# Interface mutations in a minibinder against a hemerythrin-like protein

The starting design is a 63-residue minibinder that lays two helices against a largely helical surface of its target, a hemerythrin-like domain-containing protein from Pseudomonadota. All structures and binding outcomes here come from prediction, and none has been measured.

Target sequence: MPQIEHFQAIEWEESMATGIDSIDKQHHYLVETLQEMNTKLLDDDSEILLSHVVKDLLGYALMHFETEEALMQRYDYATACPEEAQAHIAQHRDFSHQVVTVRDQLREGQKVSRVEILRFLNHWLRDHVLGIDQSLGRFLREKMR

Starting design: MTEVEQLVARNRRKIKRLMKENGIDPGELPPVPADLFDGDIDEDYSRAFEYFKPIFHKYRDLL

Predicted starting complex, target first:
């Protein structure tokens, strides 16, 4: 059960660090962005605000995924760790698809549950960073030196 | 052209296209800092991300 009645809000933890500076800075920013969304969206029912923050998050996340995938390509992660590389990219595609779906629903004037969106985003980001990003980070630390 | 240079160029091109489609002068997009690509690969990705952050925020309604 979430710490708040509806979900556990993400907070930065030292264990989230991968040791890759660009990835860690981008993770910090994504965590901060989501923390801001958690606060603003629970306090303000504005559909315009919801649309703005969903679009911001999508832009930042896509750029971040491009960074990770470019590093995977640069150092041949798919050759070294094919199952982990495939799973990692699949997580990126699943996140992107779900957030794009929410964006499109908002553009069409459809009602969306902001609590369910926040639960998904907070859970996804925490699990992704603490899980499969750590495997990528360990690999990159070895290869980038 | 490096992967970081390609990433920056690709994202700038996408944003400029969206600006043009919405009647916004693509020349308003901030220029790429001259030193963006001067570091190692990790530093260059960090600077690219910092360059795009305010741009994605400003033009979020086009994305």
């Amino acid at each position: 059960m979430p710490q708040i009645e509806h979900f556990q809000a993400i907070e930065w933890e030292e264990s989230m660090a991968t040791g890759i500076d660009s990835i860690d800075k981008q993770h910090h920013y994504l965590v901060e962005t989501l923390q801001e969304m958690n606060t603003k969206l629970l306090d303000d029912d504005s559909e315009i605000l919801l649309s703005h923050v969903v679009k911001d998050l999508l832009g930042y996340a896509l750029m971040h995924f491009e960074t990770e995938e470019a590093l995977m390509q640069r150092y041949d992660y798919a050759t070294a760790c094919p199952e982990e590389a495939q799973a990692h990219i699949a997580q990126h595609r699943d996140f992107s698809h779900q957030v794009v779906t929410v964006r499109d629903q908002l553009r069409e004037g459809q009602k969306v549950s902001r609590v369910e969106i926040l639960r998904f985003l907070n859970h996804w980001l925490r699990d992704h960073v603490l899980g499969i990003d750590q495997s990528l980070g360990r690999f990159l630390r070895e290869k980038m030196r | 052209m490096t992967e970081v240079e390609q990433l920056v160029a690709r994202n700038r091109r996408k944003i400029k296209r969206l600006m043009k489609e919405n009647g916004i002068d693509p020349g308003e997009l901030p220029p790429v800092p001259a030193d963006l690509f001067d570091g190692d690969i990790d530093e260059d990705y960090s600077r690219a991300f910092e360059y795009f952050k305010p741009i994605f925020h400003k033009y979020r309604d086009l994305l």

The binder's second helix supplies most of the interface. Its I41 and Y45 lie near target L71, D42 hydrogen-bonds to target D21 and S22, and F49, F52 and F56 gather around target M63. Toward the C-terminus, binder H57, R60 and D61 meet target D56, H52 and K55, respectively. On the first helix, L7, R10 and N11 converge on target E66. All mutations are in the binder, and each step is compared with the working design, the best variant up to that point.

Step 1. Relative to the starting design, R60->A gives an equivalent predicted binder. The arginine hydrogen-bonds to target H52, whereas the short alanine rests against target D56. Binder D61 loses its salt bridge to target K55, while binder L63 and D42 gain contact with target K55 and M144, respectively. These changes may offset one another, and the starting design is retained.

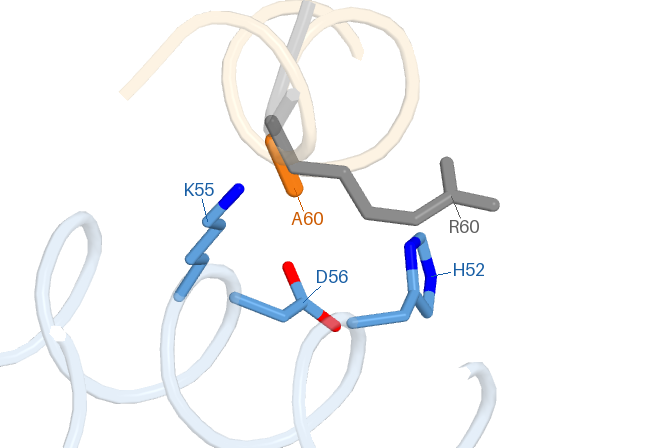
R60->A is shown with the old side chain in gray, the new one in orange, and target H52, K55 and D56 in blue. Here and below, any dashes link polar atoms that lie close in one sampled model; only those that persist from model to model count as bonds in the text.

Step 2. With S46->T/F56->L applied, predicted binding is greatly enhanced. T46 settles against target K25, which the serine only grazes. L56 keeps the phenylalanine's contacts with target Y60 and M63 but not G59, and target M63 now meets binder N11 instead of L7. Leucine may fit this hydrophobic patch more comfortably than a rigid ring, although the threonine's share cannot be separated. Both mutations enter the working design.

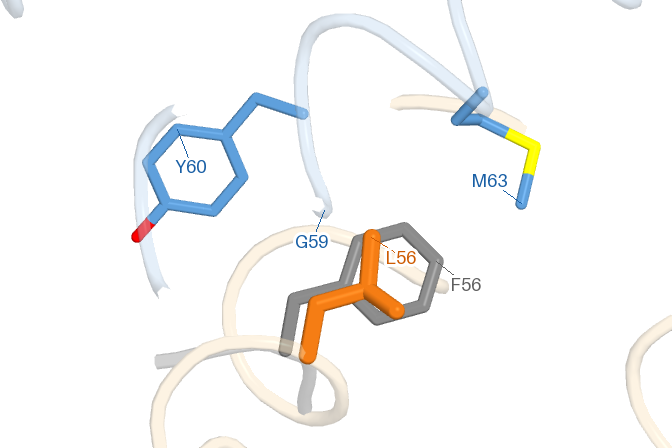
F56->L is shown beside target G59, Y60 and M63.

Step 3. Following L7->Y, the modelled complex is less stable. Leucine touches target E66; tyrosine keeps that contact, reaches target M63, and hydrogen-bonds to the M63 backbone and to target T67. Elsewhere, binder D42 gains target M144, but Y45 loses target A70. The larger ring may disturb the seating of the neighbouring helix by more than its hydrogen bonds repay. L7 stays.

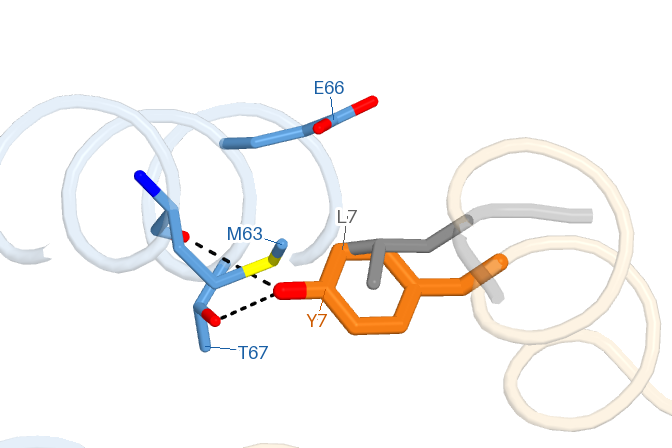
L7->Y is shown with target M63, E66 and T67.

Step 4. The pair under evaluation is I15->M/R60->A, and the result is predicted to bind more tightly than the working design. Neither residue at position 15 touches the target steadily. A60 exchanges target H52 and K55 for D56, binder D61 trades its salt bridge with target K55 for a hydrogen bond to H52, and binder H57 gains one to target Y60. Since R60->A alone is neutral in step 1, M15 may contribute indirectly, though the contacts do not show how. Both mutations are carried forward.

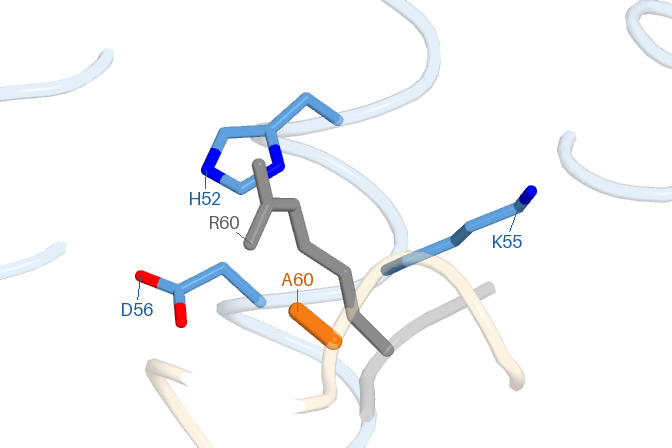
R60->A is shown near target H52, K55 and D56.

Step 5. Relative to the working design, H57->R/A60->Q makes a much poorer predicted binder. The histidine's hydrogen bonds to target D56 and Y60 give way to a salt bridge with D56, and Q60 leans on target H52 instead of D56. Binder L56 loses target M63, and D61 switches from target H52 back to K55. The new charge pairs may not compensate for the lost packing and hydrogen bonds. Neither mutation is kept.

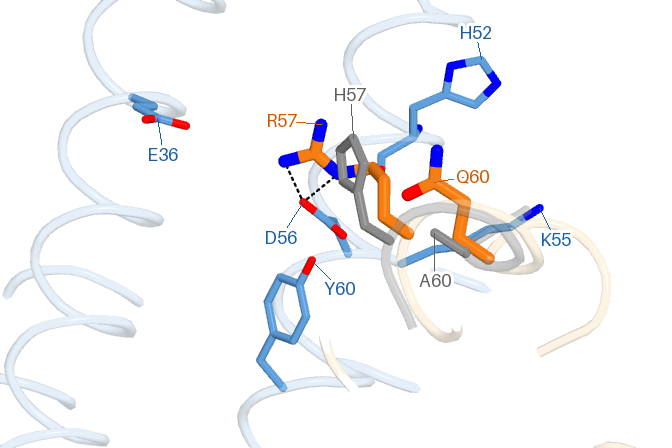
H57->R/A60->Q is shown with target E36, H52, K55, D56 and Y60.

Step 6. With F52->R applied, binding is expected to be sharply reduced. F52 lies against target M63, and the arginine variant cannot be placed reliably on the target, so its contacts are unknown. The likely cause is the replacement of an aromatic face, well suited to methionine, with a charge that is costly to bury. F52 is retained.

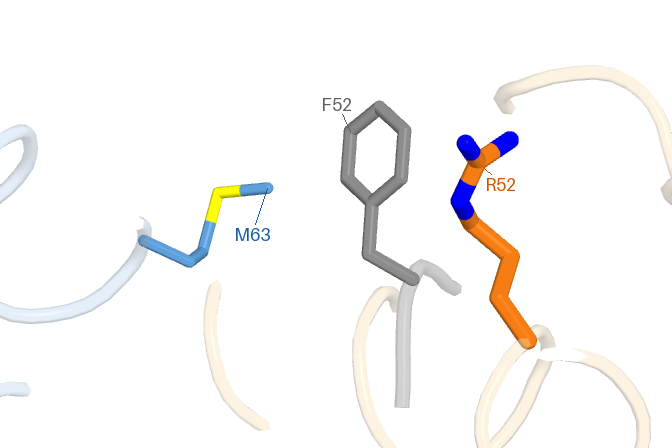
F52->R is overlaid on the earlier design's pose beside target M63.

Step 7. Following R10->N/K53->F, the complex is predicted to be about equally stable. The shorter N10 gives up the salt bridge to target E66, while F53 keeps the lysine's contact with target Y29 and adds Y60. Added aromatic packing could be balancing the lost charge pair, or both changes could matter little. The working design is unchanged.

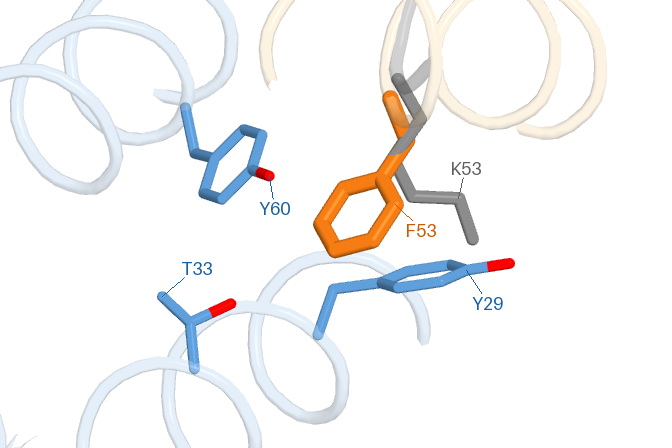
K53->F is shown with target Y29, T33 and Y60.

Step 8. This step evaluates N11->R/H57->R, which yields a far looser predicted binder. R11 turns a hydrogen bond with target E66 into a salt bridge and bonds to the backbone of target M63. R57 leaves target D56 for a salt bridge with E36 and a hydrogen bond to Y29. The binder shifts on the target, and its K14 loses a salt bridge to target E66. The long arginines may find their partners at the expense of the overall fit, and both are dropped.

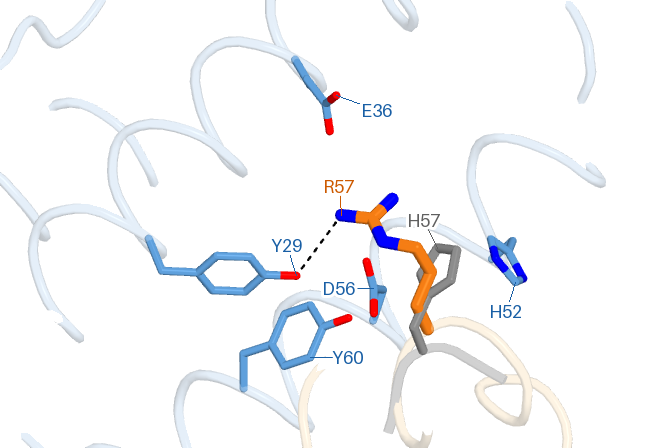
H57->R is shown among target Y29, E36, H52, D56 and Y60.

Step 9. Relative to the working design, Y45->F makes a better predicted binder. The ring contacts target T67, A70 and L71 both with and without its hydroxyl. Nearby, binder I41 gains target L71 and D42 gains target M144, while the distant binder L63 backbone bonds to target R103. This mostly nonpolar patch plausibly suits a side chain with no hydroxyl to strip of water. F45 joins the working design.

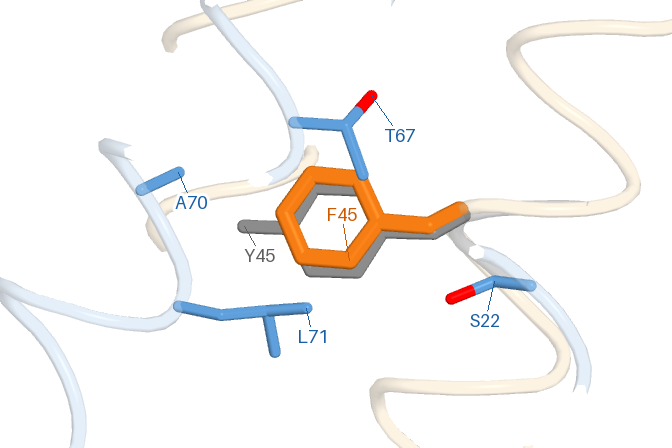
Y45->F is shown with target S22, T67, A70 and L71.

Step 10. With F45->W/D61->E applied, computed binding is greatly reduced. W45 meets the same target residues as phenylalanine, but binder I41 is parted from target L71. E61 keeps the hydrogen bond to target H52 and replaces a backbone hydrogen bond to K55 with a salt bridge, while binder H57 loses target Y60. Either the bulky indole or the longer acid could be unsettling its neighbours. Neither is adopted.

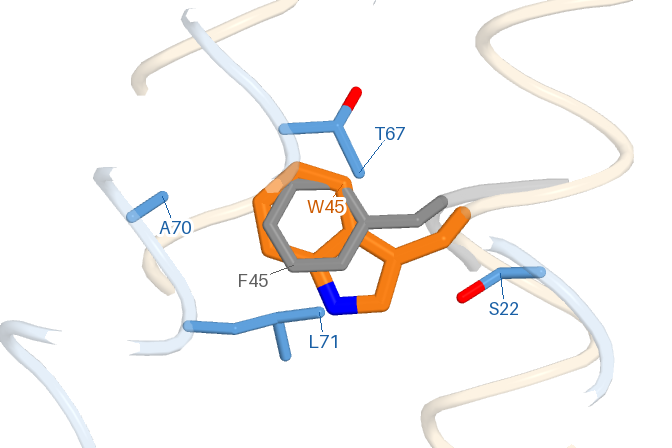
F45->W is shown beside target S22, T67, A70 and L71.

Step 11. Following T46->G/L56->F, the predicted complex is less stable. Of the threonine's faint contacts with target D21, S22 and K25, glycine retains only S22. F56 covers target G59, Y60 and M63 as leucine does, but binder N11, K14 and H57 lose their links to target M63, E66 and Y60, respectively. This agrees with a preference for leucine suggested by step 2, although glycine may also destabilize the helix. T46 and L56 stay.

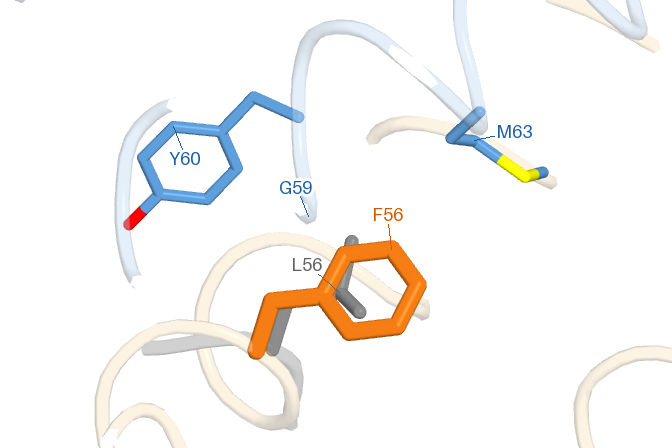
L56->F is shown with target G59, Y60 and M63.

Step 12. The variant tested is L7->F/F49->R, and it is predicted to bind far more loosely. In the working design, L7 touches target E66 and F49 sits among target Q26, Y29 and M63. No dependable bound arrangement emerges for the variant. A charge in the aromatic cluster is a plausible cause, as in step 6, but step 3 suggests that a ring at position 7 also carries a cost. Both mutations are discarded.

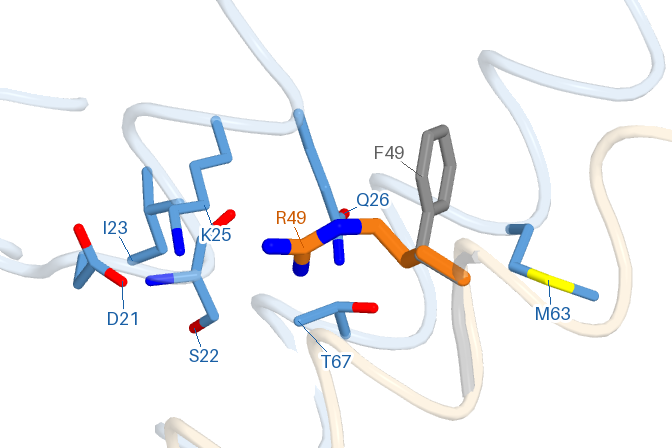
F49->R is overlaid on the earlier design's pose with target D21, S22, I23, K25, Q26, M63 and T67.

Step 13. Relative to the working design, A60->R leaves predicted binding about the same. Arginine reaches target H52 and K55 and forms a salt bridge with D56, which alanine merely touches. Binder D61 moves from target H52 to K55, and H57 loses its hydrogen bond to target Y60. As in step 1, this polar region appears to exchange partners with little net effect. A60 remains.

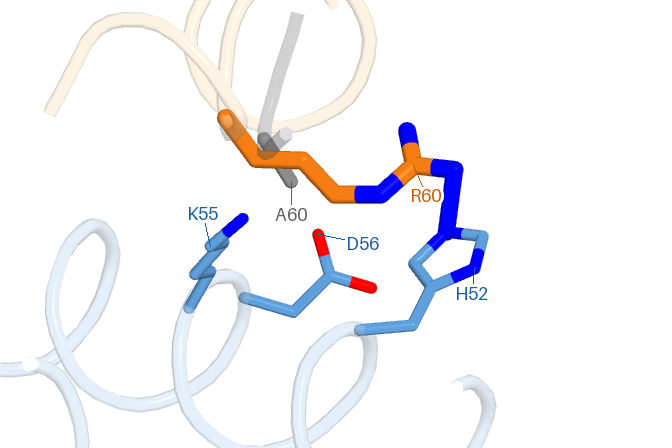
A60->R is shown with target H52, K55 and D56.

Step 14. With K53->L/L56->V applied, modelled binding is reduced. L53 adds target Y60 to the existing Y29 contact, and V56 still meets target G59, Y60 and M63. However, binder N11, I41 and L63 lose contact with target M63, L71 and K55, respectively. Valine is shorter than leucine and less suited to a helix, which may explain the decline, though its effect is not isolated. The working design stands.

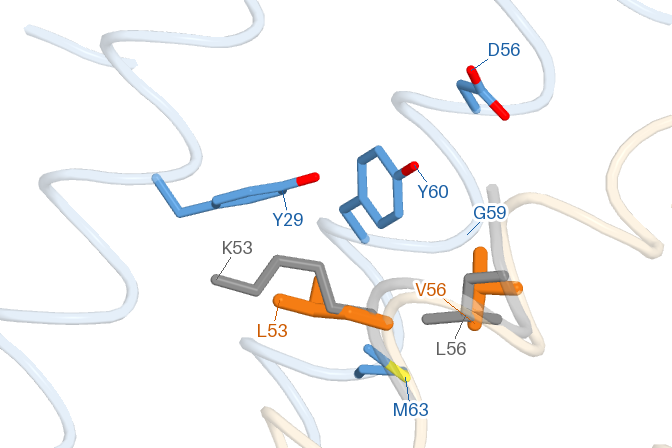
K53->L/L56->V is shown with target Y29, D56, G59, Y60 and M63.

Step 15. Following F45->M, the computed complex is about as stable as before. Methionine keeps the contact with target T67, gives up A70 and L71, and reaches S22. A flexible nonpolar chain can apparently stand in for the ring at this position. With no clear gain, F45 is retained.

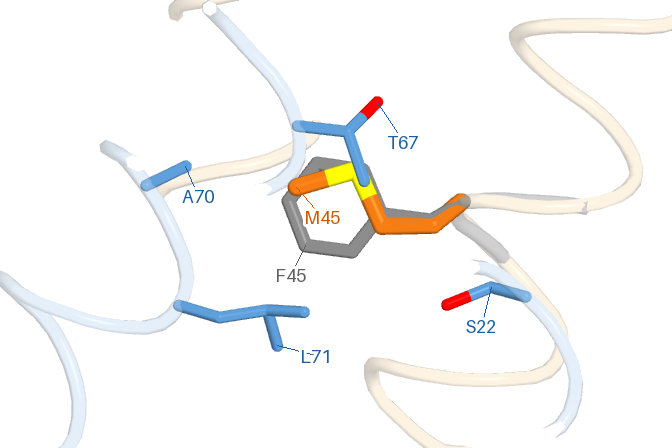
F45->M is shown near target S22, T67, A70 and L71.

Step 16. The mutation under evaluation is L63->Y, and it gives a much looser predicted binder. The terminal leucine rests on target K55, with its backbone hydrogen-bonded to target R103 and R107. The variant's placement is too uncertain to assign contacts. The larger ring may fail to fit where leucine does, pulling the backbone away from those arginines. L63 stays.

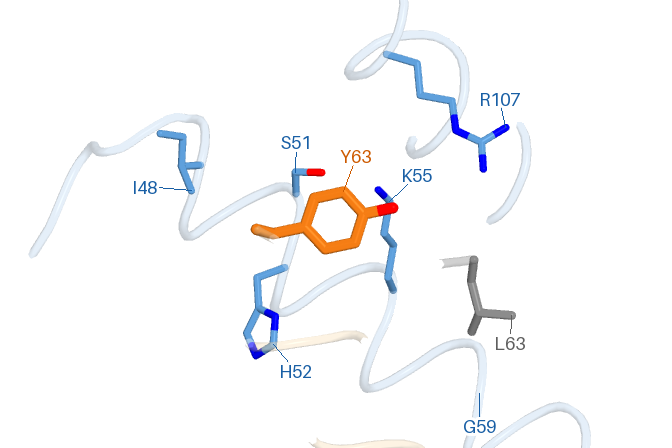
L63->Y is overlaid on the earlier design's pose with target I48, S51, H52, K55, G59 and R107.

Step 17. Relative to the working design, T46->E/K53->W makes a far poorer predicted binder. E46 presses against target D21, S22 and K25, which threonine only brushes, and W53 extends from target Y29 to Y60. Binder I41 loses target L71. Another carboxylate near target D21 and binder D42 may be repelled despite the neighbouring lysine, but the bulk of tryptophan could also be responsible. Neither is kept.

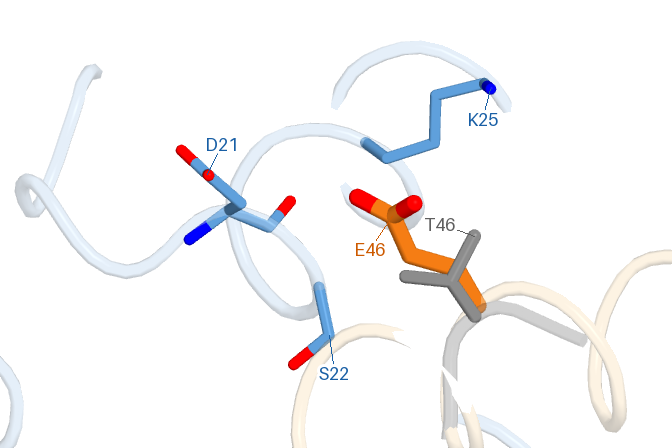
T46->E is shown beside target D21, S22 and K25.

Step 18. With T46->S/H57->R applied, predicted binding is roughly maintained. Serine skims target D21, S22 and K25 much as threonine does. R57 keeps the histidine's partners, target D56 and Y60, and adds a hydrogen bond to Y29 and a salt bridge to E36. Arginine can therefore be accommodated here, which suggests that the losses in steps 5 and 8 depend on the accompanying mutations or the background. The working design is unchanged.

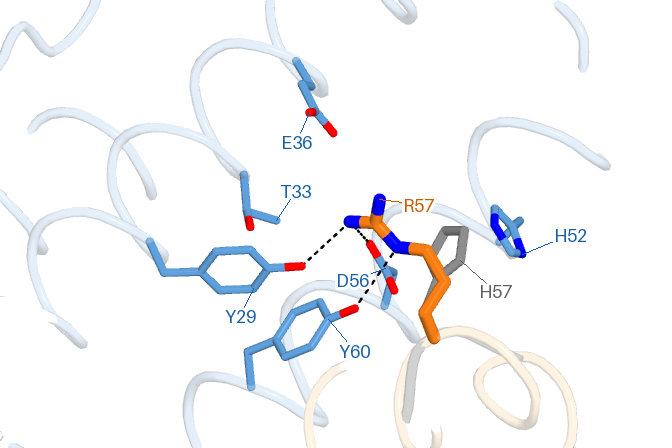
H57->R is shown among target Y29, T33, E36, H52, D56 and Y60.

The best design overall is the one from step 9. It carries I15->M/Y45->F/S46->T/F56->L/R60->A and is predicted to bind far better than the start, with a confidently modelled interface.

Final design: MTEVEQLVARNRRKMKRLMKENGIDPGELPPVPADLFDGDIDEDFTRAFEYFKPILHKYADLL

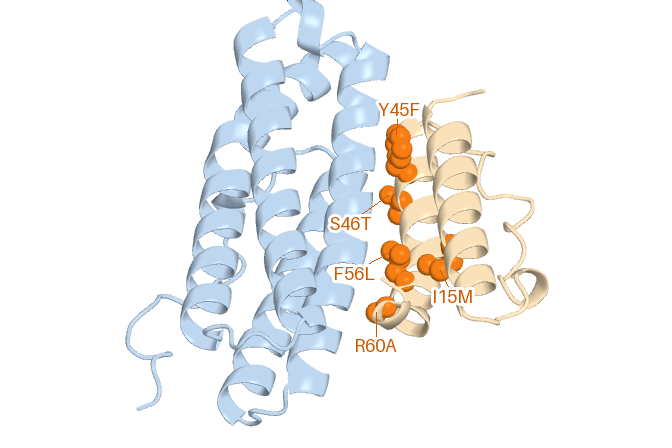
The final complex is shown with the target in pale blue, the binder in pale orange, and side chains that differ from the start as orange spheres.

The predictions favor a binder that presents a nonpolar helical face to this target. Binder F49, F52 and L56 surround target M63, and leucine appears preferable to phenylalanine or valine at position 56, although every comparison includes a second mutation. At binder position 45, facing target T67, phenylalanine is favored over tyrosine, and methionine serves about as well. Position 46 suits a small threonine or serine, and M15 may help from outside the interface.

Around this core, the favored design holds target E66 with R10, N11 and K14, target S22 with D42, and target D56 and Y60 with H57. It ends in a leucine whose backbone reaches target R103 and R107. Binder position 60 accepts alanine or arginine, and extra salt bridges or hydrogen bonds do not reliably improve predicted binding. The clearest things to avoid in the binder are arginine at position 52 and tyrosine at 7 or 63. Paired mutations also cast doubt on arginine at 11 or 49, tryptophan at 45 or 53, glycine or glutamate at 46, glutamine at 60 and glutamate at 61.